Side-chain preferences of a nanobody modelled against an ATP-binding protein

The target was an ATP-binding protein, or possibly one domain of it, with the sequence: MKFRSILAGATALALLATSAFATDYLGGAVKSTDIGGKMVLTDANGMTLYTFDKDTNGDGKSVCNDDCAAKWPPLAADAGAAAEGDFTLVTRDDGSTMWAYKGWPLYYWYEDTAPGDISGDGVGGVWHLAIE

The starting binder was a 122-residue nanobody with the sequence: QWQLVESGGGLVQAGGSLRLSCTASGFTVRIPVMGWYRQTAGNEREWVAAITPRDRTYYADSVKGRFTISRDNAKNTVYLQMNSLKPEDTAVYYCAAETLDRGPTKTFTKYWGQGTPVTVSS

Here is the predicted structure of the unmutated complex.
């Protein structure tokens, strides 16, 4: 009888099944993805999100406006969006709304071009991956 | 070393148009974020517009829909097209470039042009 135990590659199963899924938040608008052993928050498309140490945690404000926002665009929230779990809303200086996670406003980094890029981490010593 | 030279300022009647130019030299291998600022007497410089290396554009609310920033890489020049000008747009306009140091600290350095005055008469 031929050995069909080739499917004993089921041993690799521990790799594929359980650790691959990103956790969805905000109906999939935010995801948590394992990057380098850290659970990094991304947008729906897998673009990395960051926090800014000069923001004040939980004050409902962002201090990254104008030319700062050109480099670190905010994660925009839809008009009428409501807080959900650890995600809250921040009214920006221009009146638009952005998401915060555990009181930290969430931003993109303008030089990231593809899902999984993390080139904004450590910029100026005050920009960090948004970690779950 | 970056050098930025603005031109195109002048006197224009309200409702008119002006196009500012900023020619840059001393580019590194990485194209920087370019922007326009303006300053009135006794005030801090106010941000007006920015263009990223991938040509994404951003504007202050006061100029959205009236001003357009663009780039011509062949001429190493960034433009600010100013339409529907108002007396409130009267200022000295400055071009700026930001470069990112890729060392351990990853810090920005900003370079400024000399400024070009714009006066909008009512």
């Amino acid at each position: 009888m031929k050995f069909r135990s080739i499917l004993a590659g089921a041993t690799a199963l521990a790799l594929l099944a359980t650790s691959a899924f990103a956790t969805d938040y905000l109906g999939g608008a935010v995801k948590s993805t394992d990057i380098g052993g850290k659970m990094v928050l991304t947008d729906a498309n897998g673009m990395t999100l960051y926090t800014f140490d000069k923001d004040t945690n939980g004050d409902g404000k962002s201090v990254c406006n104008d030319d700062c926002a050109a480099k670190w665009p905010p994660l925009a929230a839809d008009a009428g969006a409501a807080a959900e779990g650890d995600f809250t809303l921040v009214t920006r200086d221009d009146g638009s709304t952005m998401w915060a996670y555990k009181g930290w406003p969430l931003y993109y980094w303008y030089e990231d071009t593809a899902p999984g890029d993390i080139s904004g981490d450590g910029v100026g010593g005050v920009w960090h991956l948004a970690i779950e | 070393q970056w050098q930025l030279v603005e031109s195109g300022g002048g006197l224009v009647q309200a409702g008119g148009s002006l196009r500012l130019s900023c020619t840059a030299s001393g580019f590194t291998v990485r194209i920087p974020v370019m922007g326009w600022y303006r300053q009135t007497a006794g005030n801090e410089r106010e941000w007006v517009a920015a263009i990223t290396p991938r040509d994404r554009t951003y504007y202050a609310d006061s100029v959205k829909g009236r001003f357009t920033i663009s780039r011509d890489n062949a001429k190493n020049t960034v433009y600010l097209q100013m339409n529907s000008l108002k007396p409130e747009d009267t200022a000295v306009y400055y071009c700026a470039a930001e470069t990112l140091d890729r060392g351990p600290t990853k810090t920005f350095t900003k370079y400024w042009g000399q400024g070009t005055p714009v006066t909008v008469s009512s």

Residues are numbered sequentially along each chain, not by an antibody scheme. All structures and effects on binding came from computation, and none from experiment.

The site combined a helical stretch of the target, including D67, A70 and K71, with loops bearing W109, Y110, E111, T113 and D121 to G124. In the starting model, the nanobody's CDR1 and CDR2 gathered around target Y110, its framework lay against D66 and D67, and its CDR3 reached across K71 and W109 to G124. Each trial was built on and compared with the best design so far, called the current lead.

The first trial made R102K in CDR3, where the arginine formed a salt bridge with target E111. Predicted binding was essentially unchanged, and the mutation was not kept. Lysine made the same bridge, suggesting that either positive side chain could serve.

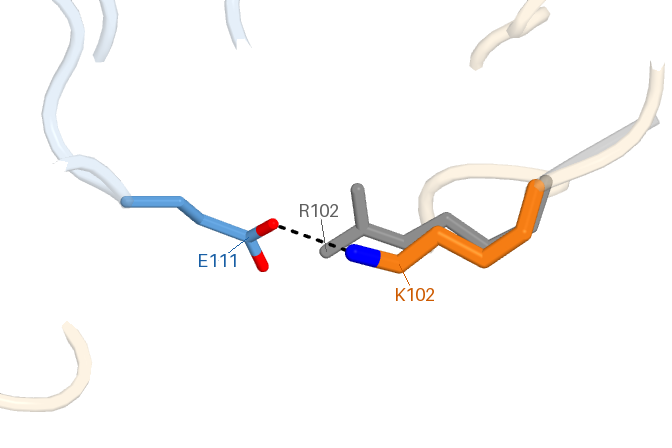
R102K beside target E111, with the old side chain in gray, the new one in orange and target residues in blue. Each close-up shows one of several predicted models, with close polar atoms joined by dashes; the text follows the consensus of the predictions, so the two can differ.

The second trial, P53R, replaced a CDR2 proline that rested against target Y110. It underperformed in silico. The arginine could not be placed reliably, though a long, charged side chain may have been a poor substitute for a compact ring that also restrained the loop.

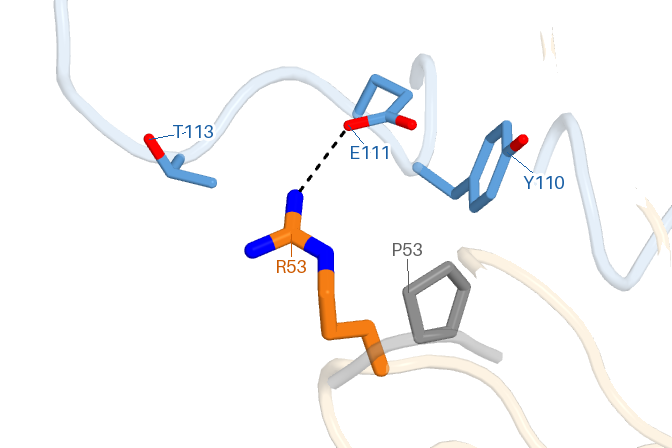
P53R with target Y110, E111 and T113.

In the third trial, Y58D removed a CDR2 tyrosine that lay against target A70. The variant computed about level with the current lead, which stayed in place. Aspartate only grazed target A69 and A70, so the aromatic contact apparently contributed little.

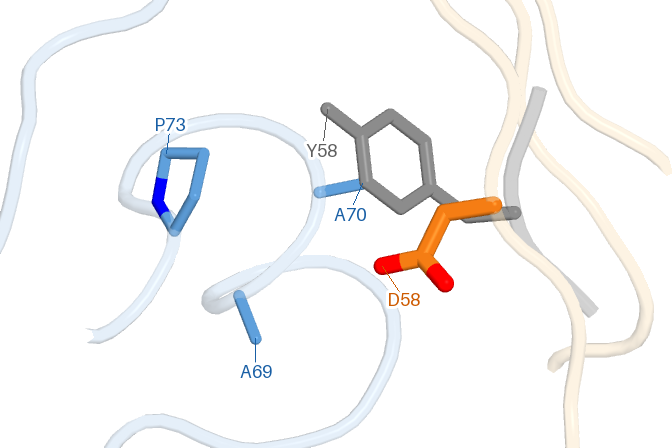
Y58D with target A69, A70 and P73.

The fourth trial, F108Y, added a hydroxyl to the CDR3 ring that contacted target K71 and W109. This was predicted to impair binding. No dependable arrangement emerged, but the cost of burying a polar group is one plausible cause.

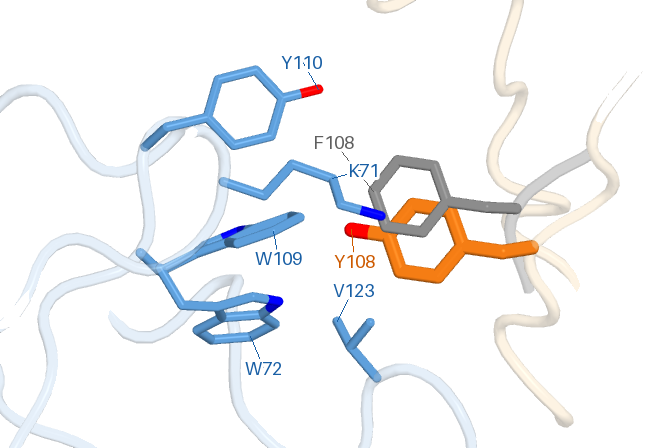
F108Y with target residues including K71, W109 and Y110.

The fifth trial combined K106R and F108D in CDR3. Binder K106 had touched target V123 and hydrogen-bonded to the D121 backbone, while its own backbone paired with G124; binder F108 had lain against K71 and W109. The pair underperformed in silico, leaving the new contacts uncertain. Exchanging a hydrophobic ring for a charge may have been costly, but the two effects could not be separated.

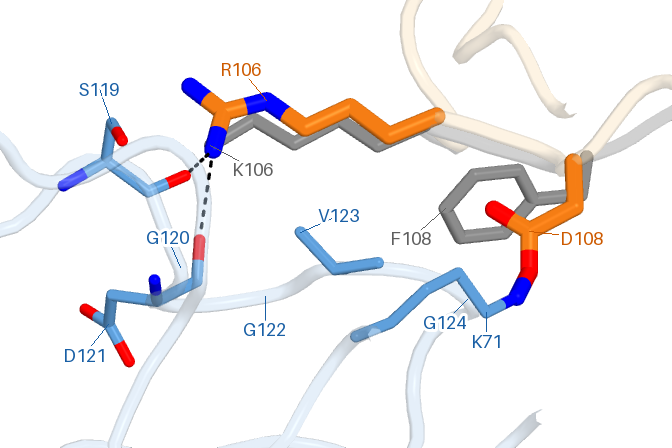
K106R and F108D with target K71 and the S119 to G124 loop.

The sixth trial, K106D, reversed the charge of the lysine alongside target D121, V123 and G124. Predicted binding weakened. The model gave no settled geometry, although a short acid would probably be unable to replace lysine's hydrogen bond and might be repelled by D121.

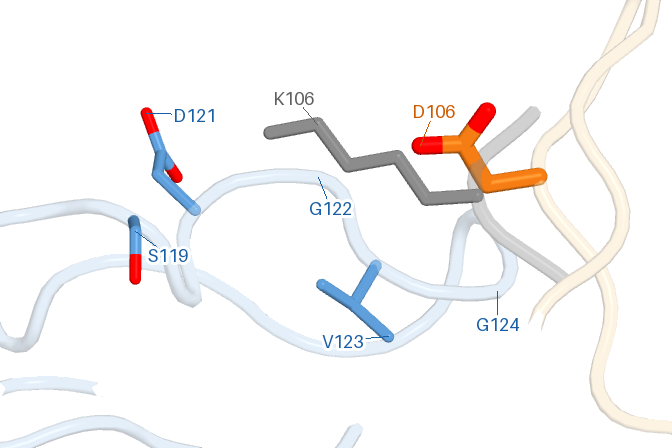
K106D with target S119 and D121 to G124.

The seventh trial offered the same target loop an aromatic side chain in place of lysine, through K106W. It fell behind the current lead in silico. Tryptophan's placement was unresolved, but the result suggested that hydrophobic bulk could not stand in for a slender chain with a charged tip.

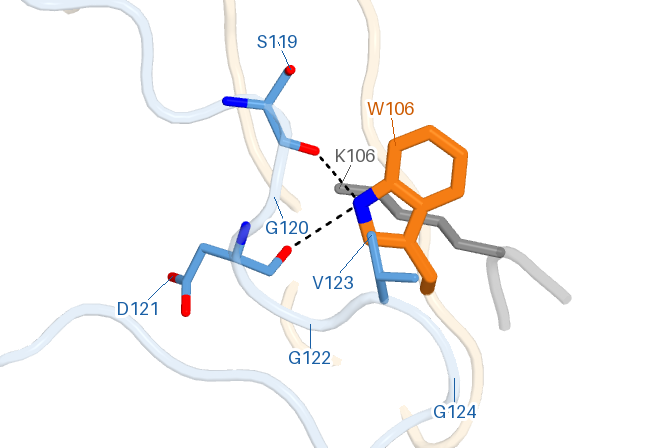
K106W with the target loop from S119 to G124.

The eighth trial paired P53L in CDR2 with L100I in CDR3, whose original residues contacted target Y110 and W109, respectively. Together they were predicted to impair binding, and neither new residue could be located with confidence. Both remained nonpolar, so shape or loop conformation may have mattered at one or both positions.

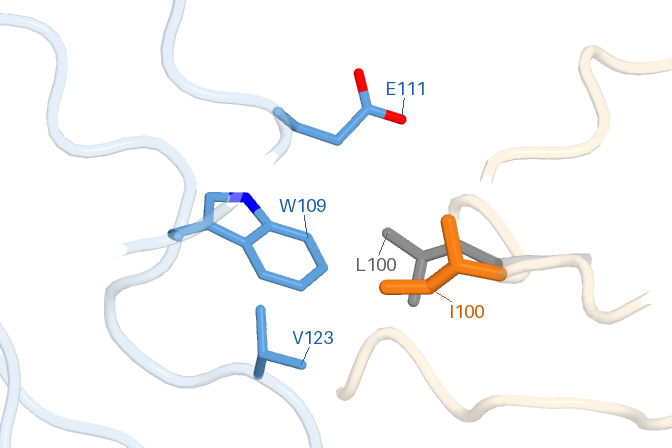
L100I with target W109, E111 and V123.

In the ninth trial, V33G deleted a CDR1 side chain that touched target Y110. The variant underperformed in silico, so the starting design remained the current lead. Without a trustworthy structure, lost packing and added flexibility were only possible explanations.

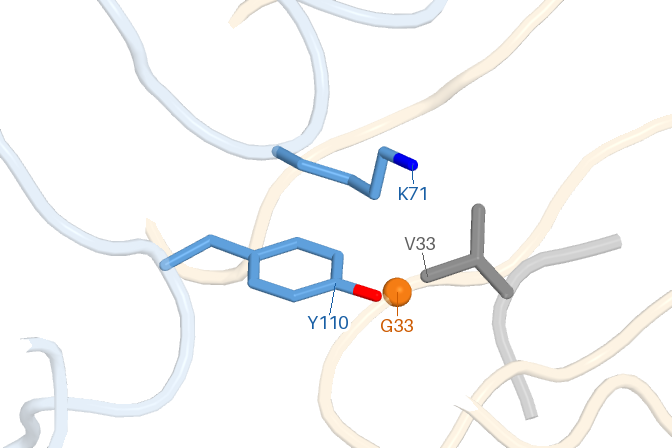
V33G with target K71 and Y110.

The tenth trial, P32D, changed a CDR1 proline that had no consistent contact with the target. It was predicted to improve binding greatly and became the current lead. The aspartate lay against target Y110 and hydrogen-bonded to it, while binder V33 lost its Y110 contact and rested against target K71. The new bond, perhaps helped by a freer backbone, apparently outweighed that loss and the nearby negative charge of target E111.

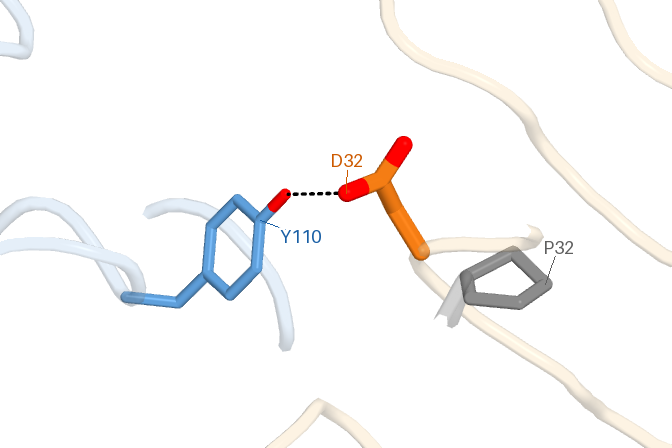
P32D with target Y110.

The eleventh trial added V33I in CDR1 and T105S in CDR3. The valine had touched target K71, and the threonine had shared a backbone hydrogen bond with target G124. This design outperformed the current lead in silico, and both mutations were carried forward. Isoleucine reached both K71 and Y110, whereas serine only brushed G124. Fuller packing at position 33 is a reasonable explanation, although neither mutation was tested alone.

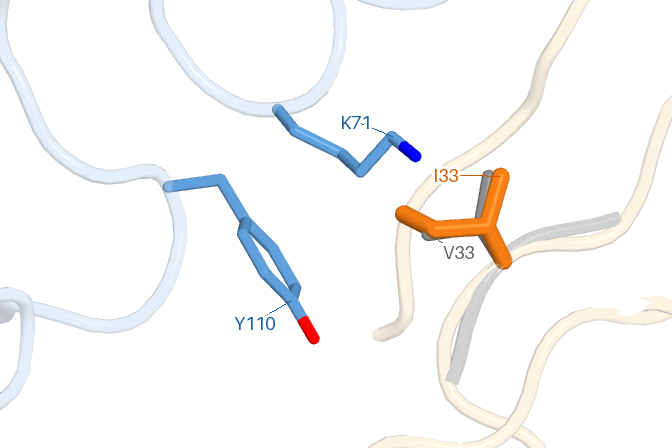
V33I with target K71 and Y110.

The twelfth trial introduced T107N and F108N in CDR3. The threonine had made marginal contact with target G124, while the phenylalanine now lay against K71, W109 and Y110. Predicted binding fell sharply, and neither asparagine had a reliable position. Losing the ring's broad contact seemed the likelier cause, but a contribution from T107N could not be excluded.

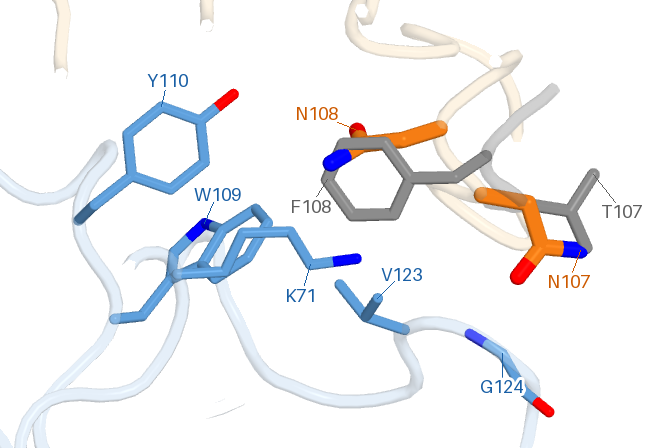
T107N and F108N with target K71, W109, Y110, V123 and G124.

The thirteenth trial, R54Y, replaced a CDR2 arginine that touched target T113 and hydrogen-bonded to the Y110 backbone. The mutation was predicted to improve binding and joined the current lead. Tyrosine spread across target Y110, E111 and T113 and formed a hydrogen bond with E111. Its ring probably covered this loop more fully while still offering a polar partner.

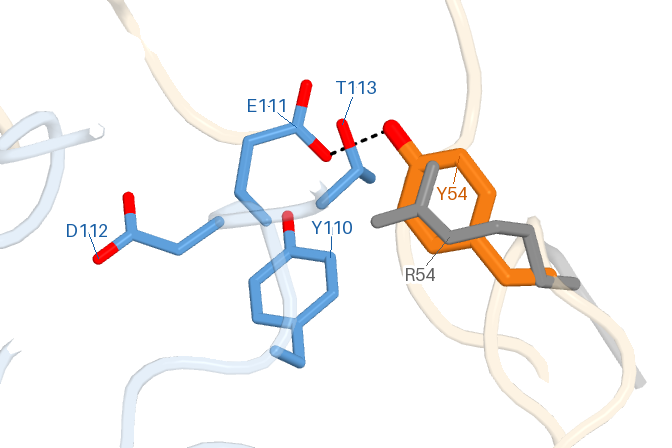
R54Y with target Y110 to T113.

In the fourteenth trial, L100H altered the CDR3 leucine resting on target W109. It underperformed by a wide margin in silico. Histidine kept the W109 contact and hydrogen-bonded to target E111, and binder K64 gained a salt bridge with target D94. However, binder Y54 lost its hydrogen bond and packing with E111, and binder Y37 lost its packing against target D67. Histidine may have competed with Y54 for E111, gaining a bond at the expense of the wider fit.

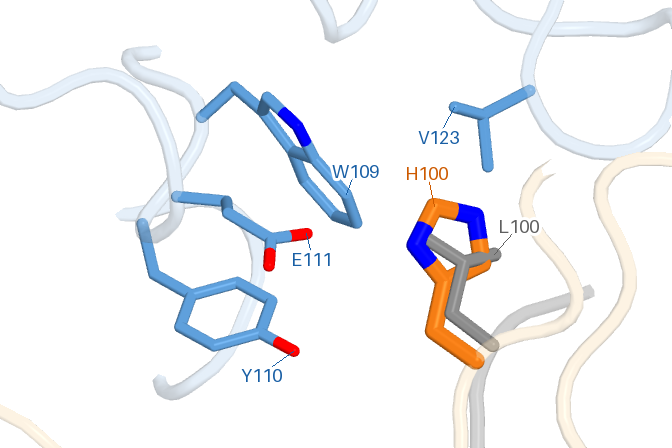
L100H with target W109, Y110, E111 and V123.

The fifteenth trial made F108Y in the current lead, where the phenylalanine contacted target K71, W109 and Y110. It was predicted to impair binding severely. Tyrosine retained the K71 and W109 contacts and hydrogen-bonded to Y110, but binder D32 no longer packed against Y110. Since F108Y had also been unfavorable before D32 was introduced, the hydroxyl probably suited this space poorly in itself.

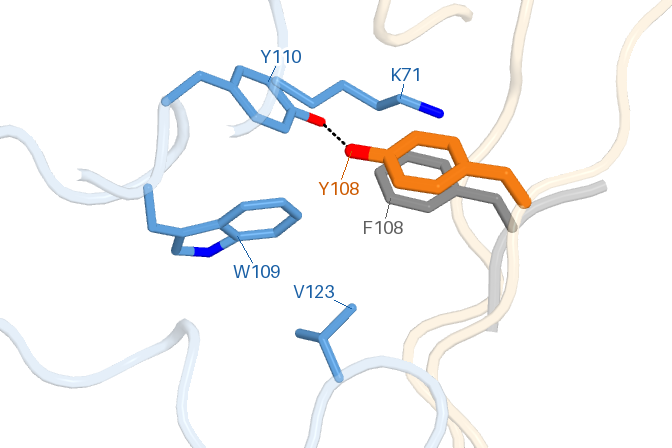
F108Y with target K71, W109, Y110 and V123.

The best design overall came from the thirteenth trial and carried P32D, V33I, R54Y and T105S. It far outperformed the start in silico, with a confidently modelled interface, and had the sequence: QWQLVESGGGLVQAGGSLRLSCTASGFTVRIDIMGWYRQTAGNEREWVAAITPYDRTYYADSVKGRFTISRDNAKNTVYLQMNSLKPEDTAVYYCAAETLDRGPSKTFTKYWGQGTPVTVSS

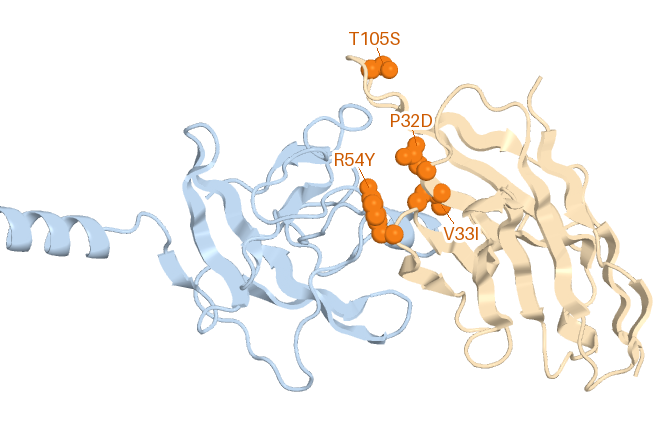
The final complex, with the target in pale blue, the binder in pale orange and the mutated side chains as orange spheres.

Taken together, the predictions favored a binder that closely surrounded target Y110 and its neighbors. They preferred a hydrogen-bonding aspartate at binder position 32 and tyrosine at 54, with proline retained at 53. Isoleucine at 33 was favored in combination with serine at 105. In CDR3, they favored leucine at 100 against target W109, phenylalanine at 108 against K71, W109 and Y110, and lysine at 106 along the D121 to G124 loop. Position 102 accepted arginine or lysine, and 58 tolerated aspartate. Binder Y37, W47 and T52 and the salt bridges from R30, E98 and K110 also supported the modelled interface, but were never varied.

The predictions argued against added polarity at 100 or 108, an acid or bulky aromatic at 106, arginine at 53 and glycine at 33. A new hydrogen bond was not sufficient by itself: those that accompanied better predicted binding came with additional packing against the target.